# A nanobody against the mosquito protein AGAP007650-PA

The target is AGAP007650-PA, from Culicidae: MVLKASDEGKMMESNGFHTVGIGSSARKALLSALEDKRLVVGLASAVRSLAANPELYNFCFLAPFDDHGESGSHMQEVLLEAFCLEHDIYIIRVDSADKLSRLVQSPVVASCALVRKLPPKMLRRMSSAFRRSESILIEHCELYWDEPHKPVIKLPEK

The starting nanobody, numbered sequentially like the target: QVQLQESGGGLVAAGGSLRLSCAASGNLDDILAIGWYRQAPGKERELVASISIAGNPNYADSVKGRFTISRDNAKNTVYLAMASLKPEDTAVYYCAARRMRKYASGLPGGDKNYYWGQGTQVTVSS

The two are predicted to dock like this:
Amino acid sequence: MVLKASDEGKMMESNGFHTVGIGSSARKALLSALEDKRLVVGLASAVRSLAANPELYNFCFLAPFDDHGESGSHMQEVLLEAFCLEHDIYIIRVDSADKLSRLVQSPVVASCALVRKLPPKMLRRMSSAFRRSESILIEHCELYWDEPHKPVIKLPEK
Amino acid sequence: QVQLQESGGGLVAAGGSLRLSCAASGNLDDILAIGWYRQAPGKERELVASISIAGNPNYADSVKGRFTISRDNAKNTVYLAMASLKPEDTAVYYCAARRMRKYASGLPGGDKNYYWGQGTQVTVSS
Repeated sequence: MVLKASDEGKMMESNGFHTVGIGSSARKALLSALEDKRLVVGLASAVRSLAANPELYNFCFLAPFDDHGESGSHMQEVLLEAFCLEHDIYIIRVDSADKLSRLVQSPVVASCALVRKLPPKMLRRMSSAFRRSESILIEHCELYWDEPHKPVIKLPEK
Repeated sequence: QVQLQESGGGLVAAGGSLRLSCAASGNLDDILAIGWYRQAPGKERELVASISIAGNPNYADSVKGRFTISRDNAKNTVYLAMASLKPEDTAVYYCAARRMRKYASGLPGGDKNYYWGQGTQVTVSS
């Protein structure tokens, strides 16, 4: 894949950095957000939160939906993706709602976890593993920005 | 808006060393990477080195092993340590801050993804 935006994008792609540990970085970002109470879990809750305060959020983790659900779930998924696109929120596609639900400690299967931004000063601390994990996810999303088929991240089991 | 202030350029003998500094100020929330480009007379501006928000350095092949980029987040400053300088390293060196692509659509003109410093001259004599 060739990034058209800059030489930095080409250099990052050639180093292969984004293929190593991306699932681990997603796990760390979710666990950090859970500990900090920065998560909104569930499709309906995420849509409501984005409708009210979209500027507060950085990432939307999105797992495959169980299509045994209602047509309303499809509508909410379409709305969620539209809100994320409109408001500069990265969509991070993950391979399993069951894995996602376990990581965020949801008692019911959740296909979506919305992550609130860190305060600007916290985002700039280099030594924090949680800030590094989010920075790695941002770089991942930026690497695939122009790709029509976004990669799906394989989450760790726990 | 982002402001970039370079310093540390000058004249140095071949084989010598210099350290360039780039102090960044303003709203840095949208910045993916800060790095250095150079432009020699009659040539196009080329990437030298950059360091991403995750802390990963990247180098042009022509400077690998001789140049080191680093970042001091407390000072919002990026450094380029240049060693074993050669006459072909002579150029104006520009600090550049690359915006995340999702924010770049709002920038006017032909350089939609970057904020640039004014440049600092590095001259390597034989």

All structures and binding outcomes here are computed, not measured.

## CDR3 and the CDR2 loop

The first design changes the binder's Arg101 to Lys in CDR3, producing much tighter predicted binding. Lysine loses arginine's contact with target Ala5 but keeps the salt bridge to Asp146, packing against Trp145 and a backbone hydrogen bond to Glu142. As the binder shifts, its Ile53 reaches Glu139 and its Lys102 gains a backbone hydrogen bond to Glu142. The smaller cation may let the loop settle better. This design becomes the incumbent, the best so far and the basis for further mutations.

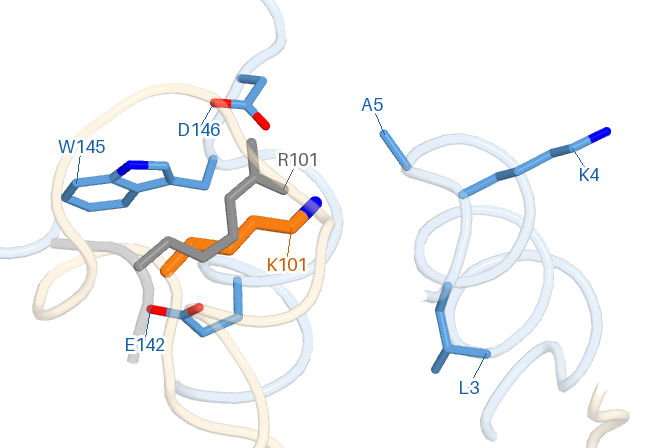
Arg101 to Lys, with the old side chain gray, the new one orange and target residues, including Glu142, Trp145 and Asp146, blue. The close-ups each come from a single predicted structure, whose polar contacts are dashed; only those that persist from model to model count as bonds in the text.

With Pro108 to Ser in CDR3, predicted binding holds about steady. Neither residue touches the target consistently, and although a shift lets binder Ser52 pack against Glu139, the incumbent stays.

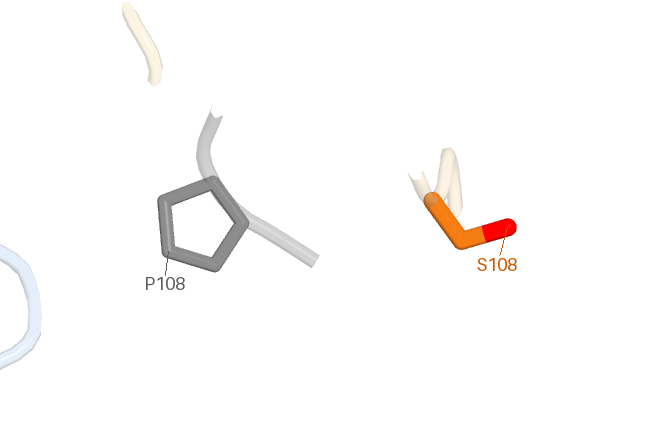
Pro108 to Ser, with the old binder laid onto the new pose and no target residue close enough to draw.

Relative to the incumbent, Pro57 to Leu in CDR2 with Leu107 to Ser in CDR3 makes the modelled interaction stronger. Position 57 trades a backbone hydrogen bond to target Asn15 for a glancing contact with Gly16, while 107 has no lasting contact either way. The binder moves, and its Ile53 backbone and Asn56 gain hydrogen bonds to Glu139. These may explain the gain, though neither mutation can be credited alone. Both are carried forward.

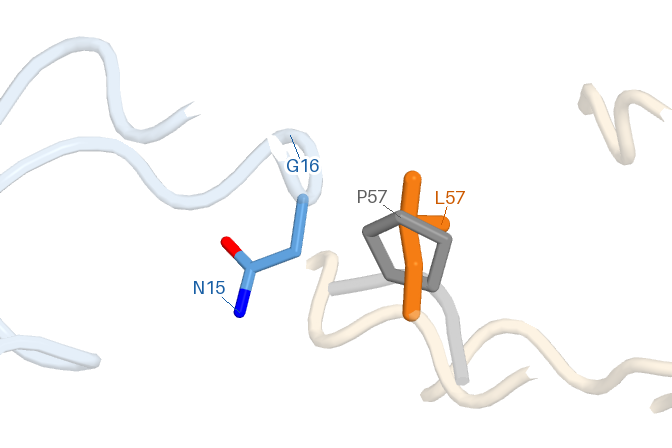
Pro57 to Leu near target Asn15 and Gly16, with the old binder laid onto the new pose.

## Position 53 and the helical face

In silico, Ile53 to Gln in CDR2 should lower affinity. Isoleucine packs against the target's helical residues Ser135, Ile138 and Glu139. Glutamine keeps only the backbone hydrogen bond to Glu139, suggesting that a polar amide cannot replace the hydrocarbon packing. The incumbent stays.

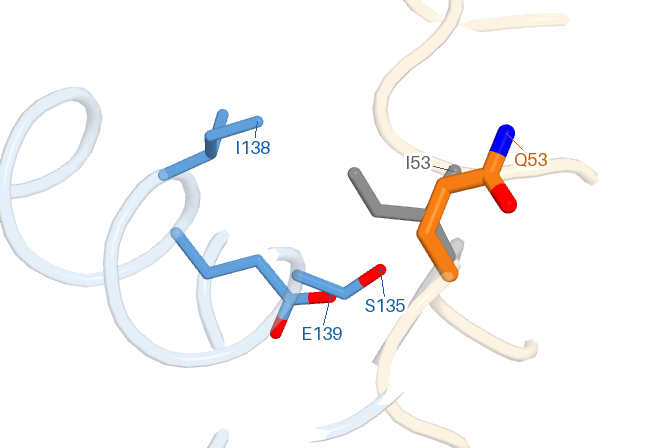
Ile53 to Gln beside target Ser135, Ile138 and Glu139.

The Ile53 to Thr design loses much of the incumbent's predicted strength. Threonine is branched like isoleucine but shorter and more polar, and it touches only Ser135. Both replacements lose target Ile138, which points to the value of that hydrophobic contact. Ile53 is retained.

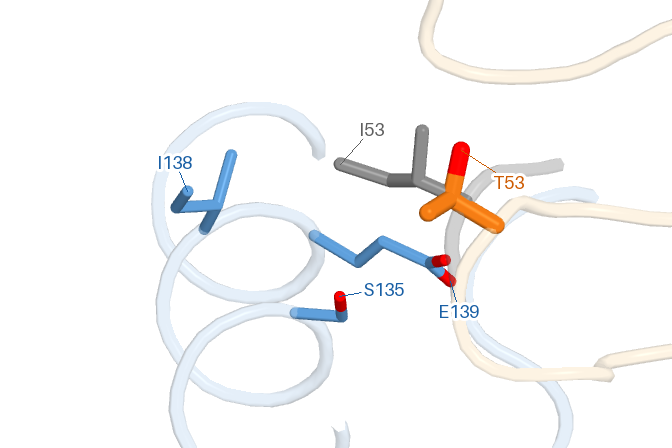
Ile53 to Thr beside target Ser135, Ile138 and Glu139.

## Positions 100 to 102 and their partners

Next come Met100 to Leu and Lys102 to Gly in CDR3, and what follows is severe impairment of predicted binding. In the incumbent, Met100 lies against target Ile138 and Glu142, while Lys102 packs against Asp88, Tyr90 and Trp145 and hydrogen-bonds to the Asp88 backbone. Glycine has no side chain to do this, but the design yields no reliable pose and the two effects cannot be separated. Neither mutation is kept.

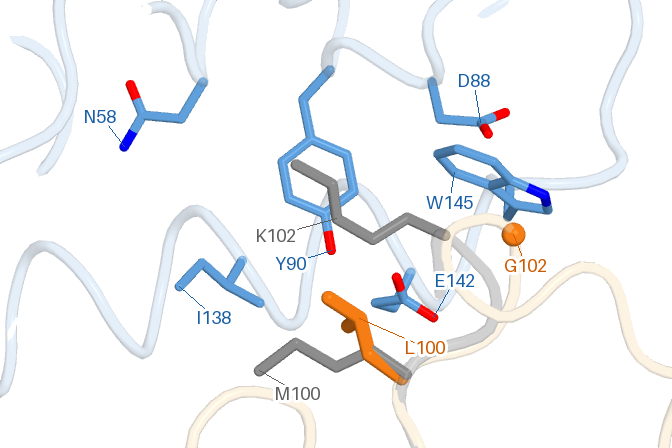
Met100 to Leu and Lys102 to Gly, laid onto the earlier pose near target Asp88, Tyr90, Ile138, Glu142 and Trp145.

Lys102 to Met alone produces much weaker predicted binding. Methionine preserves the packing against all three target residues and the backbone hydrogen bond to Glu142, but loses the bond to Asp88's backbone. A long side chain therefore seems insufficient without lysine's charged, hydrogen-donating tip. Lysine stays.

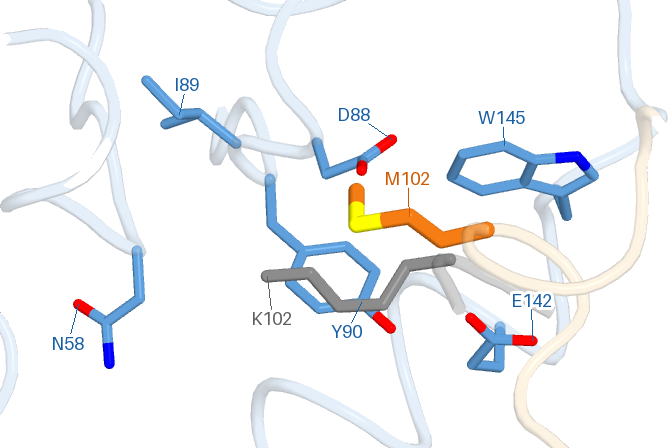
Lys102 to Met among target Asp88, Tyr90, Glu142 and Trp145.

With Ile53 to Phe in CDR2 and Lys101 to Tyr in CDR3, computed binding deteriorates sharply. No dependable pose emerges. Tyrosine cannot form lysine's salt bridge to target Asp146, and phenylalanine may be too bulky for the helical face, so either could be responsible. The incumbent stands.

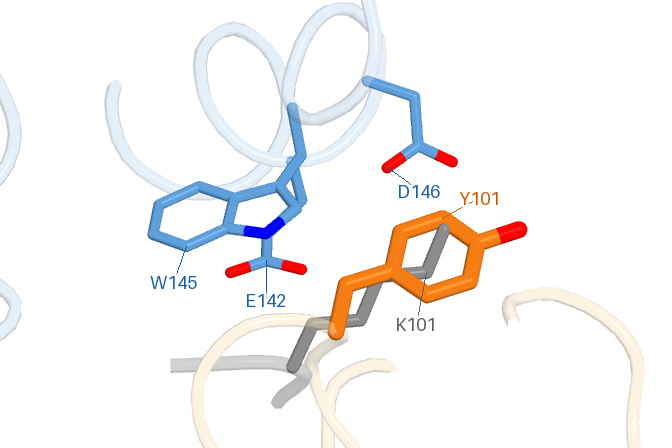
Lys101 to Tyr beside target Glu142, Trp145 and Asp146.

## Around target Glu139, Glu142 and Trp145

Relative to the incumbent, Asn56 to Thr in CDR2 with Tyr114 to Asp in CDR3 strengthens the predicted interaction. Threonine keeps asparagine's hydrogen bond to target Glu139 but leaves Phe17. Tyr114, initially bonded to target Glu8, has no steady contact by now, and neither does aspartate. The pose shifts, and binder Leu32 and Ile53 lose their contacts with Glu139. These changes do not explain the improvement or single out either mutation. The pair joins the incumbent.

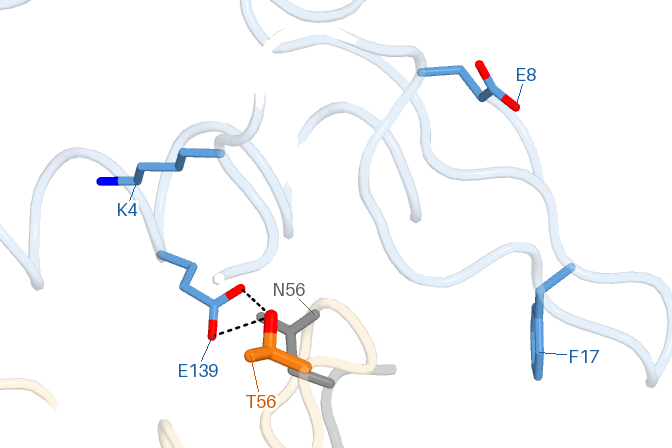
Asn56 to Thr near target Phe17 and Glu139.

In silico, Lys102 to His should greatly lower affinity. The binder adopts a different pose, with histidine against target Asp88, Tyr90 and Trp145 but without lysine's hydrogen bonds to Asp88 and Glu142. As with methionine, packing survives while the Asp88 bond goes, probably because the shorter, mostly neutral ring cannot imitate lysine's tip. The mutation is dropped.

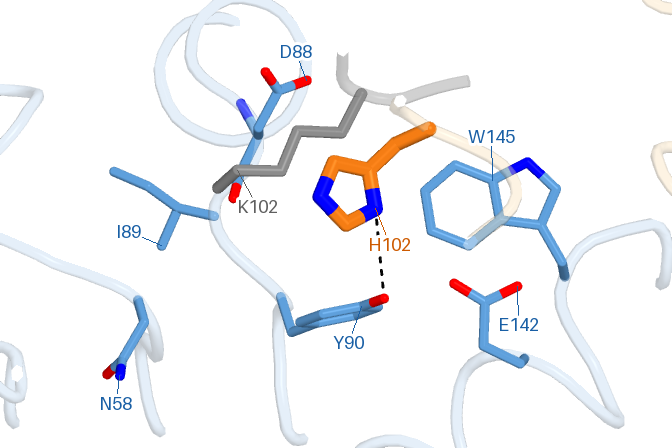
Lys102 to His among target Asp88, Tyr90, Glu142 and Trp145.

The design combining Leu32 to Thr in CDR1 and Ala54 to Leu in CDR2 loses considerable predicted strength. Leu32 normally rests on target Glu142, and Ala54 fits against Ser135, Ile136 and Glu139. Shrinking the first could cost packing and enlarging the second could crowd the helix, but without a credible pose both remain conjecture. The incumbent stays.

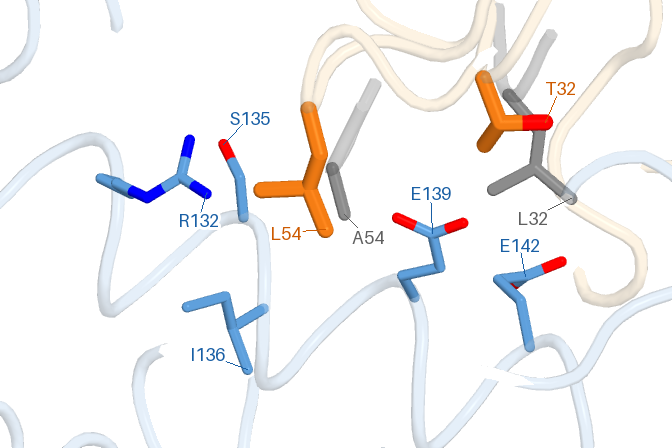
Leu32 to Thr and Ala54 to Leu near target Ser135, Ile136, Glu139 and Glu142.

The binder next takes Leu32 to His alone, and marked impairment of modelled binding follows. Histidine keeps the contact with target Glu142 and adds Glu139 in a shifted pose, so lost contacts at this position do not explain the result. Leucine's nonpolar shape may simply fit better, and it is retained.

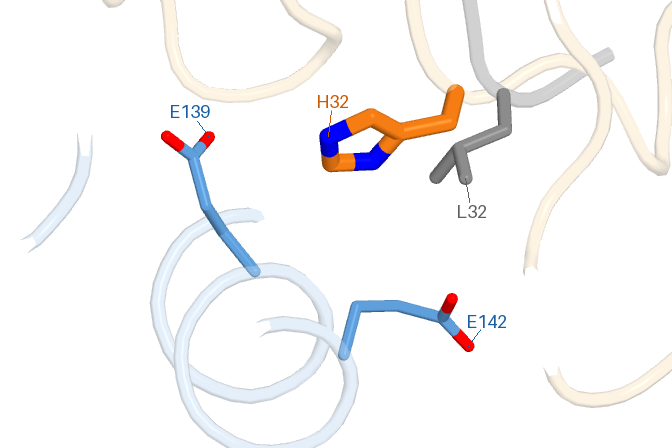
Leu32 to His beside target Glu139 and Glu142.

## CDR2 and CDR3 at the helix and adjoining loop

Ile53 to Tyr produces far weaker predicted binding. Isoleucine touches target Ser135 and Ile138, whereas tyrosine touches only Ser135. Like glutamine and threonine, it loses Ile138, suggesting that aliphatic fit matters more than size. Ile53 stays.

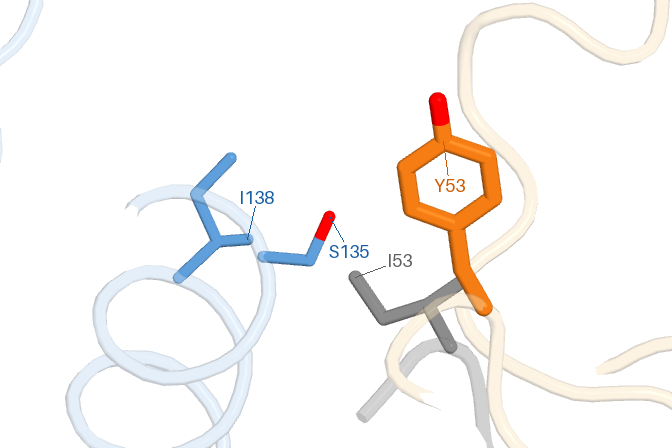
Ile53 to Tyr beside target Ser135 and Ile138.

With Ser52 to Thr and Ala54 to Pro in CDR2, predicted binding deteriorates greatly. Ser52 normally hydrogen-bonds to target Glu139, next to Ala54's helical contacts. Threonine adds a methyl group, while proline constrains the backbone and removes its amide hydrogen. Either might distort the loop, but no trustworthy pose shows how. Both are discarded.

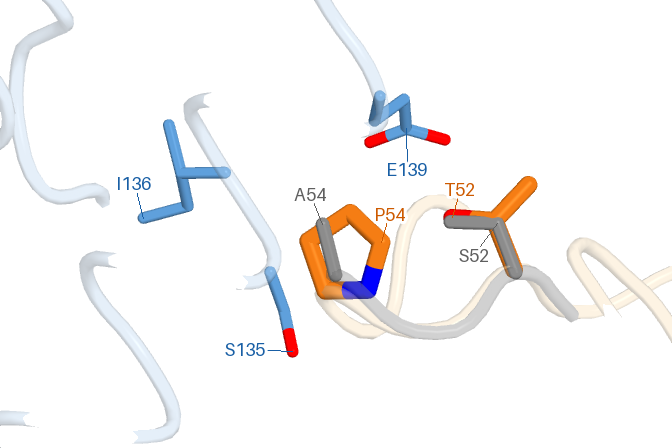
Ser52 to Thr and Ala54 to Pro, laid onto the earlier pose near target Ser135, Ile136 and Glu139.

Relative to the incumbent, Ala54 to Trp in CDR2 with Lys102 to Tyr in CDR3 makes the computed interaction much weaker. The pose is again uncertain. Tryptophan may overfill alanine's place against the target helix, and tyrosine removes the amine that appears important near Asp88. Their effects are inseparable, and neither is kept.

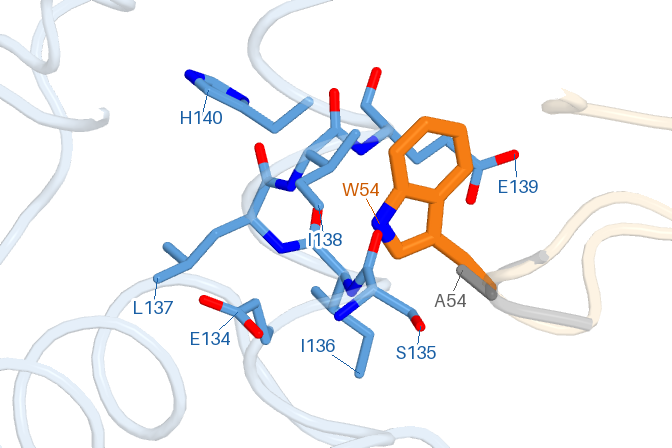
Ala54 to Trp, laid onto the earlier pose near target Ser135, Ile136 and Glu139.

In silico, Lys101 to His in CDR3 should lower affinity. Histidine keeps the packing on target Trp145 and the backbone hydrogen bond to Glu142, and even adds another bond to Glu142. It loses the salt bridge to Asp146, which arginine and lysine both make and the new bond apparently cannot replace. The incumbent stays.

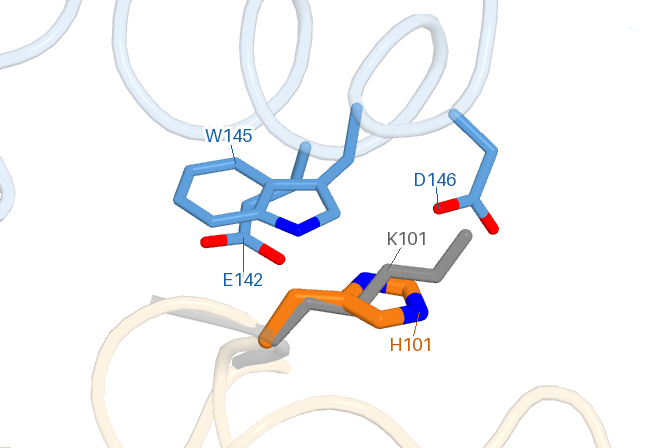
Lys101 to His beside target Glu142, Trp145 and Asp146.

## The whole interface

The best design carries Asn56 to Thr, Pro57 to Leu, Arg101 to Lys, Leu107 to Ser and Tyr114 to Asp. It has a confidently modelled interface and is predicted to bind far better than the starting nanobody.

Its sequence is: QVQLQESGGGLVAAGGSLRLSCAASGNLDDILAIGWYRQAPGKERELVASISIAGTLNYADSVKGRFTISRDNAKNTVYLAMASLKPEDTAVYYCAARRMKKYASGSPGGDKNDYWGQGTQVTVSS

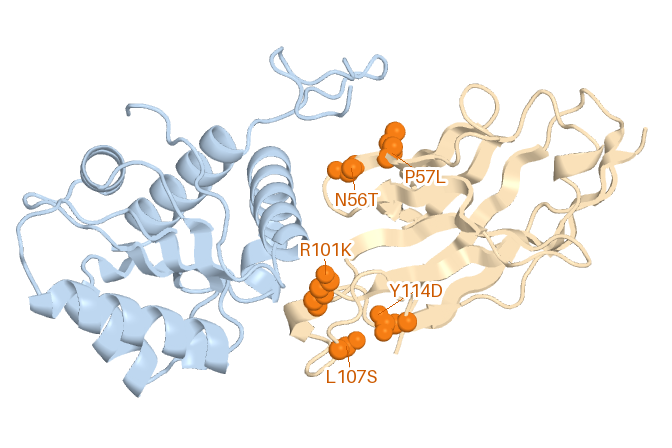
The final complex, with the target pale blue, the binder pale orange and side chains that differ from the start as orange spheres.

The predictions favor two lysines in CDR3: Lys101 to pair with target Asp146, and Lys102 to reach the Asp88 backbone while lying against Tyr90 and Trp145. On the helical face, they favor nonpolar side chains of moderate size, with Ile53 on Ile138 and Leu32 on Glu142. The best design also keeps Met100 against those two target residues, a small Ala54 against the helix, and the hydroxyl-bearing Ser52 and Thr56 bonded to Glu139, although these positions were only varied in pairs.

The predictions argue against neutral replacements for either lysine, polar or aromatic residues at 53, histidine at 32 and, less certainly, bulk or proline at 54.